The binder covers a largely helical patch on Altered inheritance of mitochondria protein 41, mitochondrial, from Kluyveromyces lactis. Alanine, valine and isoleucine side chains offer nonpolar surface here, among lysines, acidic residues and an asparagine.

Target sequence: ASSQGYIDGIAALKQDLKKAMLAKDNLRKTTIRGVLSTIKNKEIDSKDKDLDEFVLYDVYAKLISQRKDSIAEFVKNKREDLVEKEANEIKILENYQTALPVASREEVDARVVQILTDLKESEPSIQLKQVFGKIDWKTLPGELKASPAAIRSSISSQFKKVFQ

The binder is a 119-residue nanobody, which starts as: DVQLVESGGGLVQAGGSLRLSCAASGFTLRILYTYWGRQAPGKGREWVSGIVVIIDTAYYADSVKGRFTISRDNAKNTLYLQMNNLKPEDTALYYCARRLPGSPDYDYWGQGTQVTVSS

The predicted pose of the binder on its target:
Amino acid sequence: ASSQGYIDGIAALKQDLKKAMLAKDNLRKTTIRGVLSTIKNKEIDSKDKDLDEFVLYDVYAKLISQRKDSIAEFVKNKREDLVEKEANEIKILENYQTALPVASREEVDARVVQILTDLKESEPSIQLKQVFGKIDWKTLPGELKASPAAIRSSISSQFKKVFQ
Amino acid sequence: DVQLVESGGGLVQAGGSLRLSCAASGFTLRILYTYWGRQAPGKGREWVSGIVVIIDTAYYADSVKGRFTISRDNAKNTLYLQMNNLKPEDTALYYCARRLPGSPDYDYWGQGTQVTVSS
């Protein structure tokens, strides 16, 4: 079964779609429809797998990244009218993303730096691959409100900075 | 009345660094997009770097990517451009500009600050 965070995230989107339709807020309406369409494709591709709020977080991150890439082209081509539209859509997506019970990358990185610093004091010669084996993958994702993949990515990116 | 005042220009040797400032006065209005441009002698205006304010995201021209860093200080209402590893082709009058949300094709511009990079 999908997580309560996933169920709640979808419900919020559907409720807000109704509100946007009633308010005739076309930008918000089309943005939310795009999110729901992307989620539906994700559900189809996942088949029997249970989905959680981390999947939603990543959907928002991807949609935001795509719009930031579009803005880069619009800025270069002096299409500031399109920059404004894309930026407003990004703000809508960010609001949904931050409402999820999922830690930001900065929050995850800060906690990972703490973990790595403690490991450096006790095992200063440890290698990156061995660090992954020291992590309690049953409890840490819940404690950090982050997916195992996000934690692995954070460890990989922060390891060199902490261990030099 | 909106006024933008650039500062921090000057003469620097190739490989050197400068930090430009653009102080704004006369408003605290929300800004869609704020940016640096430059104009070399005998050349047209060139976009250098900008920030899309509501998403706090910086963009750079390919010619300066990796060498220049744009930033803002909201409390001081000031836009900055940190220019590192300067090259003679960076010699130009540098100016800042702002575009407001919902405005038609209309920017507010400063007078500019001269940057000269000697070889």
């Amino acid at each position: 079964a999908s997580s309560q965070g996933y169920i709640d995230g979808i419900a919020a989107l559907k409720q807000d779609l109704k509100k946007a339709m009633l308010a005739k807020d076309n930008l918000r309406k089309t943005t939310i429809r795009g999110v729901l369409s992307t989620i539906k494709n994700k559900e189809i591709d996942s088949k029997d797998k249970d989905l959680d709020e981390f999947v939603l977080y990543d959907v928002y991150a991807k949609l935001i990244s795509q719009r930031k890439d579009s803005i880069a082209e619009f800025v270069k081509n002096k299409r500031e009218d399109l920059v404004e539209k894309e930026a407003n859509e990004i703000k809508i997506l960010e609001n949904y993303q931050t409402a999820l019970p999922v830690a930001s990358r900065e929050e995850v990185d800060a906690r990972v730096v703490q973990i790595l610093t403690d490991l450096k004091e006790s095992e200063p010669s440890i290698q990156l691959k061995q660090v992954f084996g020291k992590i309690d993958w049953k409890t840490l994702p819940g404690e950090l409100k982050a997916s195992p993949a996000a934690i692995r990515s954070s460890i990989s990116s922060q390891f060199k900075k902490v261990f030099q | 009345d909106v006024q933008l005042v650039e500062s921090g220009g000057g003469l620097v040797q190739a490989g050197g660094s400068l930090r430009l400032s653009c102080a704004a006065s006369g408003f605290t209005l929300r800004i869609l997009y704020t940016y640096w441009g430059r104009q070399a002698p005998g050349k047209g205006r060139e976009w250098v770097s900008g920030i899309v304010v509501i998403i706090d995201t910086a963009y750079y021209a390919d010619s300066v990517k990796g060498r220049f860093t744009i930033s803002r200080d909201n409390a001081k209402n000031t836009l900055y451009l940190q220019m590192n590893n300067l090259k003679p082709e960076d010699t130009a009058l540098y100016y800042c500009a702002r575009r407001l949300p919902g405005s038609p094709d209309y920017d507010y511009w400063g007078q500019g600050t001269q940057v000269t990079v000697s070889s």

All structures and changes in binding described here are computational predictions rather than experimental observations. Residues are numbered sequentially along each chain, not by an antibody scheme. Each step makes substitutions in the baseline, the highest-ranked design up to that point.

## Step 1: I54K and D105N

In the binder, I54 in CDR2 rests against target A87 and N88, while D105 in CDR3 has no lasting contact. Replacing them with lysine and asparagine is predicted to be severely damaging, and the baseline stays. The variant cannot be placed reliably on the target, so its contacts offer no explanation, and neither substitution can be blamed alone.

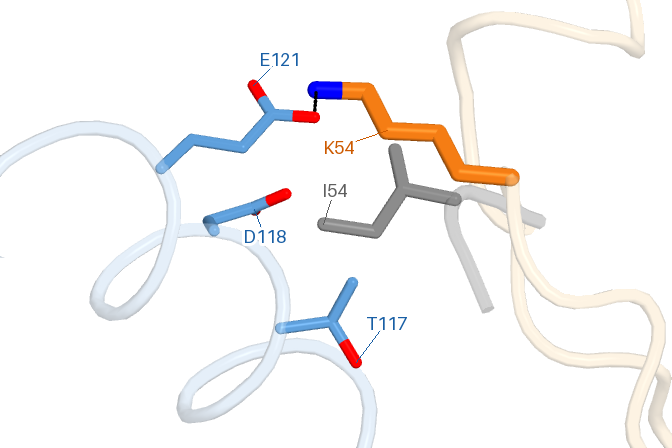
I54K with the old binder overlaid on the new pose, showing the old side chain in gray, the new in orange, and target T117, D118 and E121 in blue. Throughout, dashed lines are the polar contacts of just the one model drawn; the discussion ignores those that don't recur across predictions.

## Step 2: Y33M, R99S and P101E

Binder Y33 in CDR1 lies against target V75. In CDR3, R99 forms a salt bridge with target E80, and P101 grazes target E84. The triple substitution ranks lower and is set aside.

M33 lies against target K78 and E80, which S99 only brushes, and E101 brings its negative charge close to E80. Binder W47 loses target V75, and binder G102 loses its backbone hydrogen bond to target E84. Removing a positive charge while adding a negative one may unsettle CDR3 in this background.

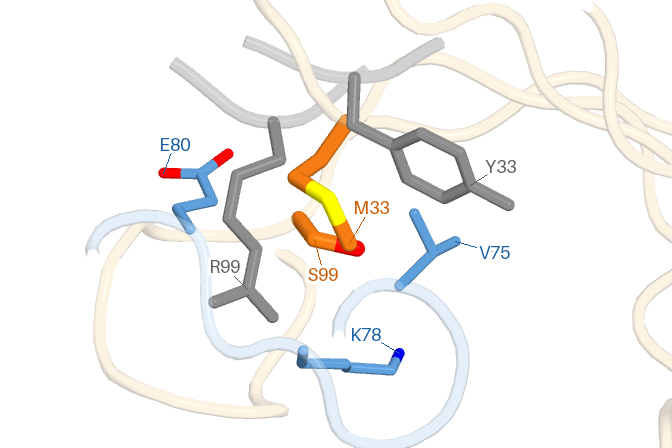
Y33M and R99S near target V75, K78 and E80, with the old binder overlaid on the new pose.

## Step 3: Y33M

Methionine replaces the binder tyrosine that meets target V75, this time alone. The change is predicted to be advantageous, and Y33M enters the baseline. M33 touches V75 only lightly, so added contact does not explain the gain. A slimmer, flexible side chain may let the surrounding interface settle better.

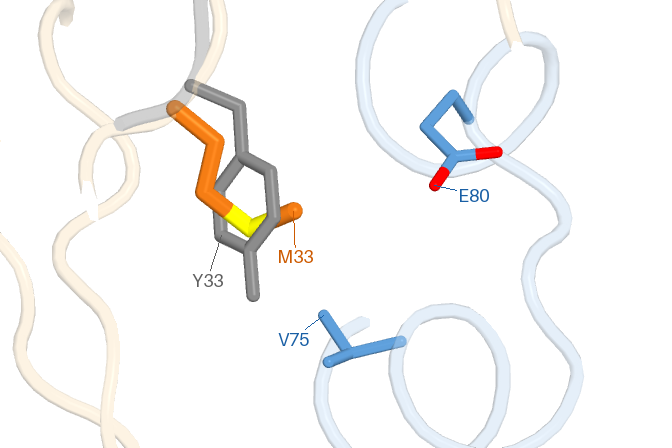
Y33M beside target V75 and E80.

## Step 4: P101E and P104R

Charged residues replace binder prolines P101 and P104, which skim target E84 and E80, respectively. The rank is essentially unchanged, and neither is kept. E101 sits near the like charge of target E84, and R104 finds no steady partner. Binder V52 also loses target V83, while binder D107 approaches target E80. This part of CDR3 appears to accept charges without profiting from them here.

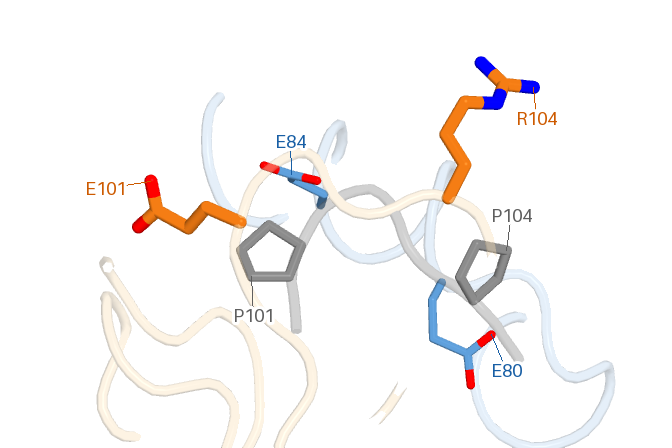
P101E and P104R with target E80 and E84.

## Step 5: R99S and D105N

R99S removes the binder's salt bridge to target E80, and D105N neutralizes an aspartate with no steady target contact. The pair ranks higher and is carried forward.

S99 and N105 each just reach E80. Binder M33 now sits against target V75, and binder D107 lies near E80. The salt bridge is evidently dispensable in this model. Less bulk at 99 or less negative charge at 105 could help, but the step does not separate them.

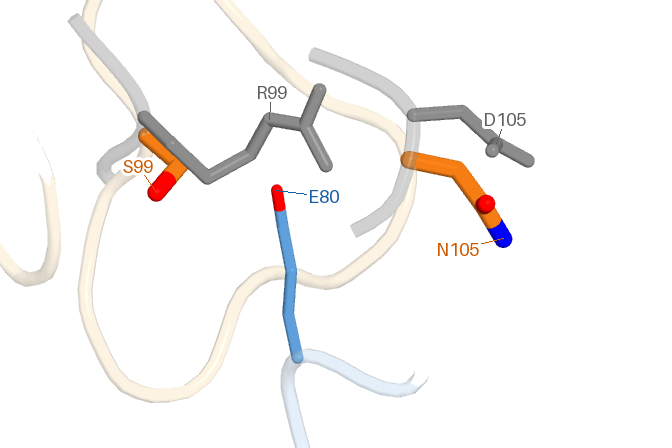
R99S and D105N around target E80.

## Step 6: Y59V

Binder Y59 in CDR2 hydrogen-bonds to the backbone of target K68 and lies across K68, I71 and A72. Valine in its place is predicted to be damaging, so the tyrosine stays. V59 meets target A72 and V75 instead, while binder I54 and I55 lose target K91 and binder L32 loses target E80. The likely cause is that valine has neither the ring's reach nor its hydroxyl.

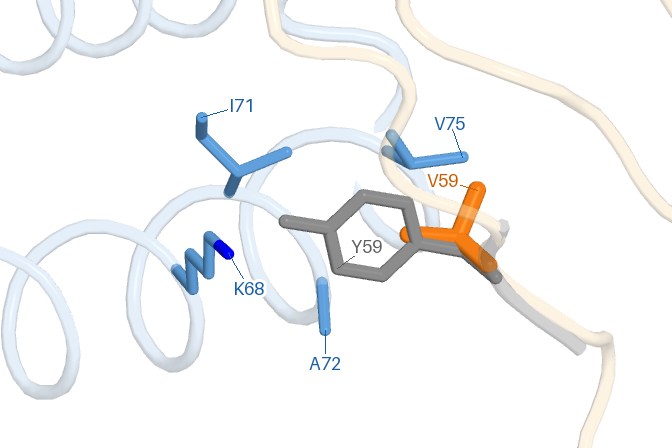
Y59V with target K68, I71, A72 and V75.

## Step 7: I55A and T57W

Binder I55, nestled against target A87, I90 and K91, shrinks to alanine, while T57, in slight contact with target K68, grows to tryptophan. This variant ranks far lower and is dropped. No dependable binding pose emerges. Lost hydrophobic contact at 55 and crowding at 57 are both plausible causes.

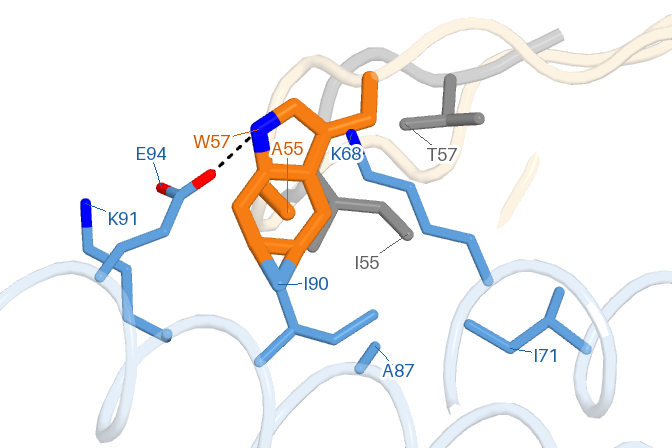
I55A and T57W with target K68, I71, A87, I90, K91 and E94.

## Step 8: V52F and S99K

Phenylalanine replaces binder V52, which sits on target V83, and lysine replaces S99, which grazes target E80. Together they are predicted to be highly damaging, leaving the baseline as it is. The binder's placement is too uncertain to interpret. An aromatic ring may overfill the space at V83, though a long side chain at 99 could also contribute.

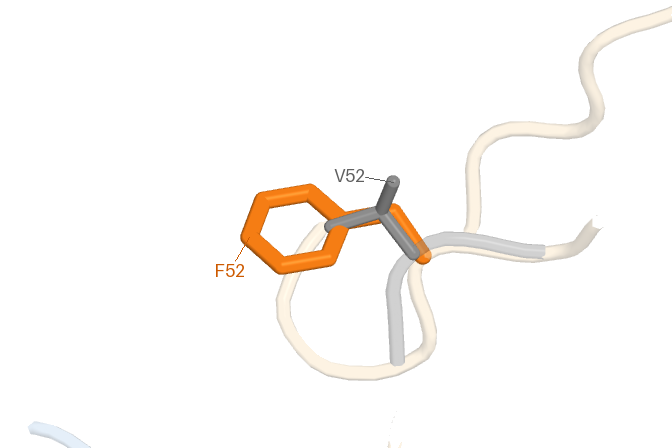
V52F, with the old binder overlaid on the new pose.

## Step 9: I54K, P101E and N105G

In the baseline, binder I54 contacts target A87, N88 and K91, while P101 and N105 lightly touch target E84 and E80, respectively. With all three substituted, the design ranks slightly higher and becomes the baseline.

K54 hydrogen-bonds to target N88 and still lies along K91. The G105 backbone hydrogen-bonds to target E80, and binder P104 settles against target D81. E101 contacts target E84 despite their like charges. The new hydrogen bonds may narrowly outweigh that repulsion, but no single substitution can take the credit. The contrast with step 1 suggests that the effect of I54K depends on the rest of the binder.

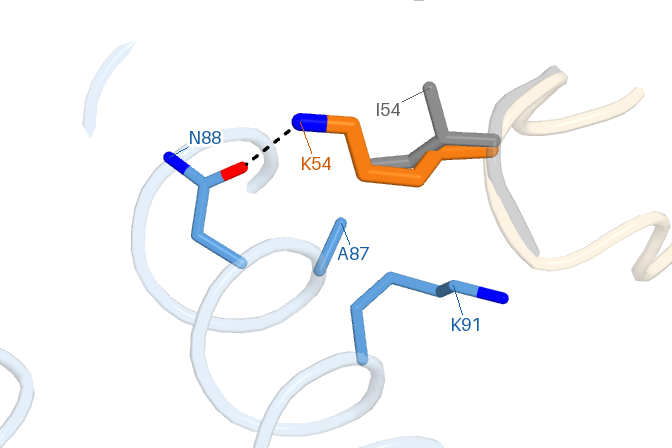
I54K beside target A87, N88 and K91.

## Step 10: L32H and K54E

Binder L32 in CDR1, which spans target E80, V83 and E84, becomes histidine. K54E reverses the charge of the binder residue next to target N88 and K91. The result ranks far below the baseline and is discarded.

H32 keeps E80 and V83 but loses E84. E54 gives up the bond to N88 and makes only faint contact with target A87 and K91. Binder R30 gains a salt bridge to target E84 and binder Y35 a hydrogen bond to target K78, but the bond from binder G102 to E84 disappears. The new polar contacts apparently cannot repay the losses.

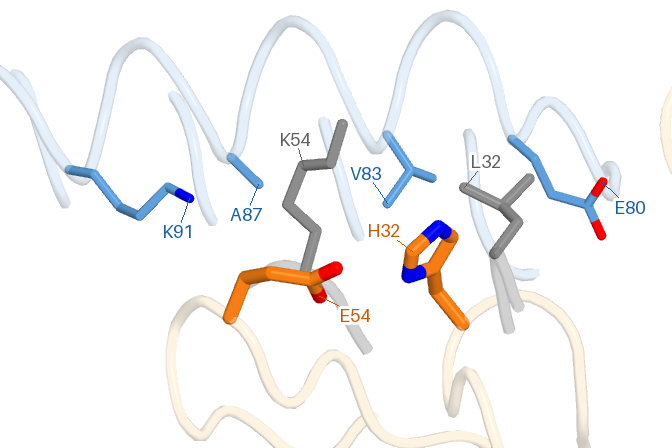
L32H and K54E near target E80, V83, A87 and K91, with the old binder overlaid on the new pose.

## Step 11: T57I

Isoleucine replaces binder T57, which only brushes target K68. The substitution is predicted to be tolerated, with no clear gain, and is not adopted. I57 lies against K68 while binder Y59 loses its packing there, so one contact probably just replaces another.

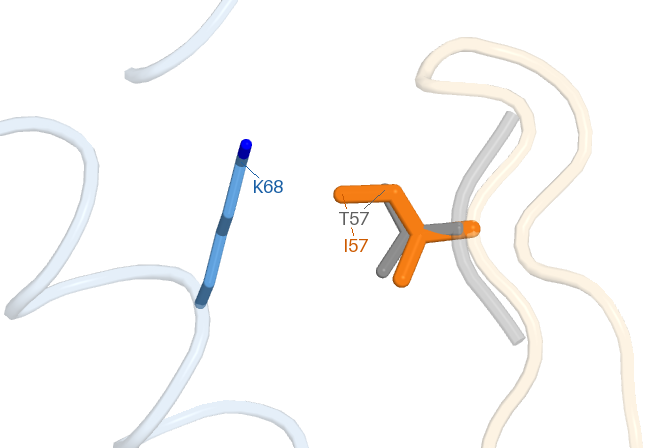
T57I next to target K68.

## Step 12: Y35S

Binder Y35 in CDR1, in marginal contact with target E80, is cut back to serine. The ranking hardly moves, and the baseline keeps Y35. S35 has no steady target contact. Elsewhere, binder D62 gains a salt bridge to target K76, and binder Y59 loses its packing against target K68. The ring at 35 seems to contribute little.

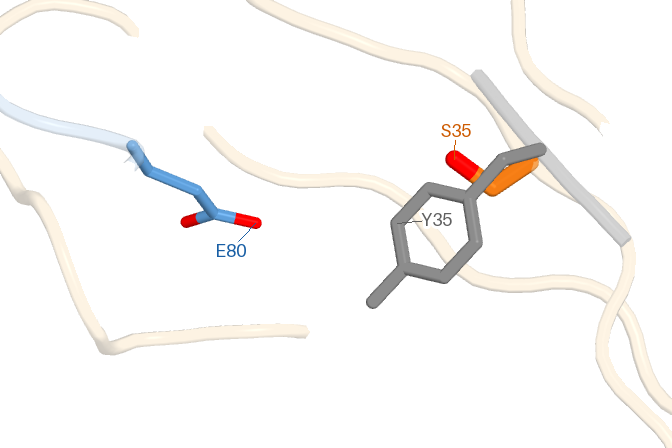
Y35S with target E80.

## Step 13: G102N and Y106L

Binder G102 hydrogen-bonds through its backbone to target E84, whereas Y106 has no stable contact. Asparagine and leucine at these positions rank about level with the baseline and are not retained. N102 preserves the bond, and L106 finds no partner. Binder D62 pairs with target K76, while binder P104 leaves target D81. The tolerance probably reflects a bond that needs no particular side chain.

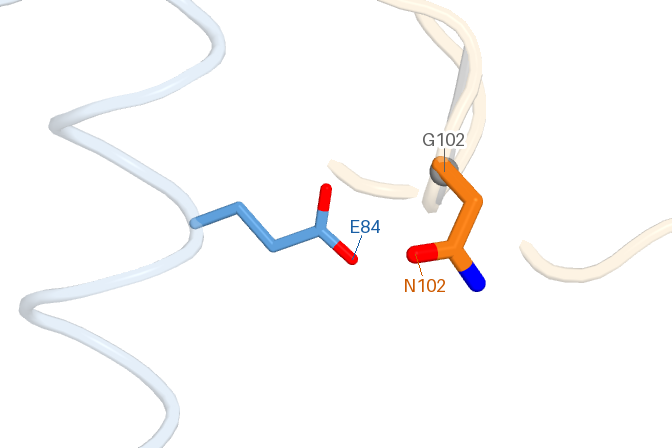
G102N beside target E84.

## Step 14: L32N and G105R

L32N puts a polar amide where the binder meets target E80, V83 and E84. G105R adds a long, charged side chain where the binder backbone bonds to E80. The combination is predicted to be strongly damaging and is not kept.

The binder moves to a different pose, with N32 contacting target Q114 and hydrogen-bonding to D118, and R105 forming a salt bridge with target E143. Losing leucine's nonpolar surface, glycine's flexibility or both may make the original site less favorable.

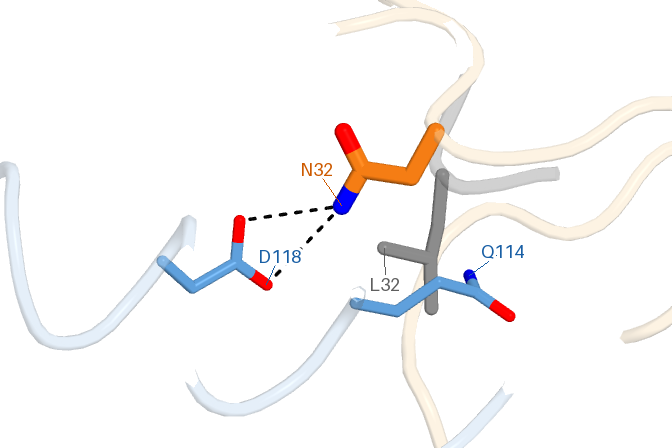
L32N near target Q114 and D118, with the old binder overlaid on the new pose.

## Step 15: K54W

Tryptophan replaces binder K54, which bonds to target N88 and runs alongside K91. The design ranks far lower, so lysine remains. The prediction settles on no reliable pose. A broad, rigid ring probably fits poorly in a space that can hold isoleucine or a flexible lysine.

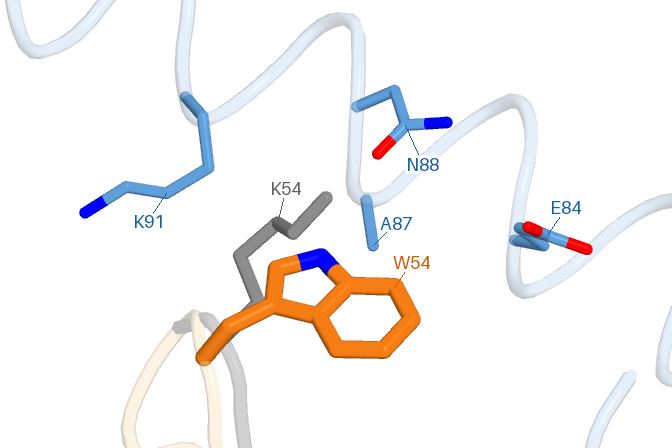
K54W with target E84, A87, N88 and K91.

## The resulting design

The best design comes from step 9 and ranks far higher than the start, with a confidently predicted interface. Relative to the start, it carries Y33M, I54K, R99S, P101E and D105G.

Final sequence: DVQLVESGGGLVQAGGSLRLSCAASGFTLRILMTYWGRQAPGKGREWVSGIVVKIDTAYYADSVKGRFTISRDNAKNTLYLQMNNLKPEDTALYYCARSLEGSPGYDYWGQGTQVTVSS

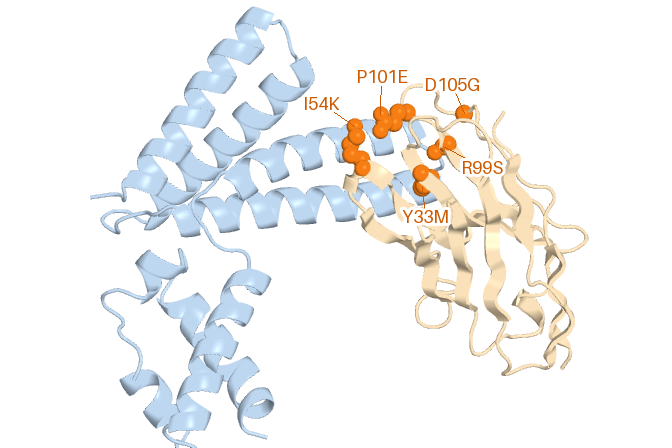
The final complex, with the target in pale blue, the binder in pale orange and side chains that differ from the start as orange spheres.

The predictions favor aliphatic side chains of moderate size over the target's nonpolar surface: binder L32 and V52 at target V83, and binder I55 at target A87 and I90. Each was changed only alongside another position, so their individual importance is inferred. Binder W47 covers target V75 but was never varied. Single substitutions support methionine over tyrosine at binder position 33, and tyrosine over valine at 59, where it reaches the backbone of target K68. Binder position 54 suits isoleucine or, in a suitable background, a lysine that bonds to target N88.

At target E80 and E84, the favored design uses backbone hydrogen bonds from binder positions 105 and 102, with small residues at 99 and 105. Binder positions 35, 57 and 106 allow some variation.

The predictions argue against tryptophan at binder position 54 and, less directly, against glutamate there, polar residues at 32, large rings at 52 or 57, and truncation at 55. They also favor judging substitutions in context: Y33M, R99S and P101E rank lower as a set in the starting design, yet all three belong to the best one.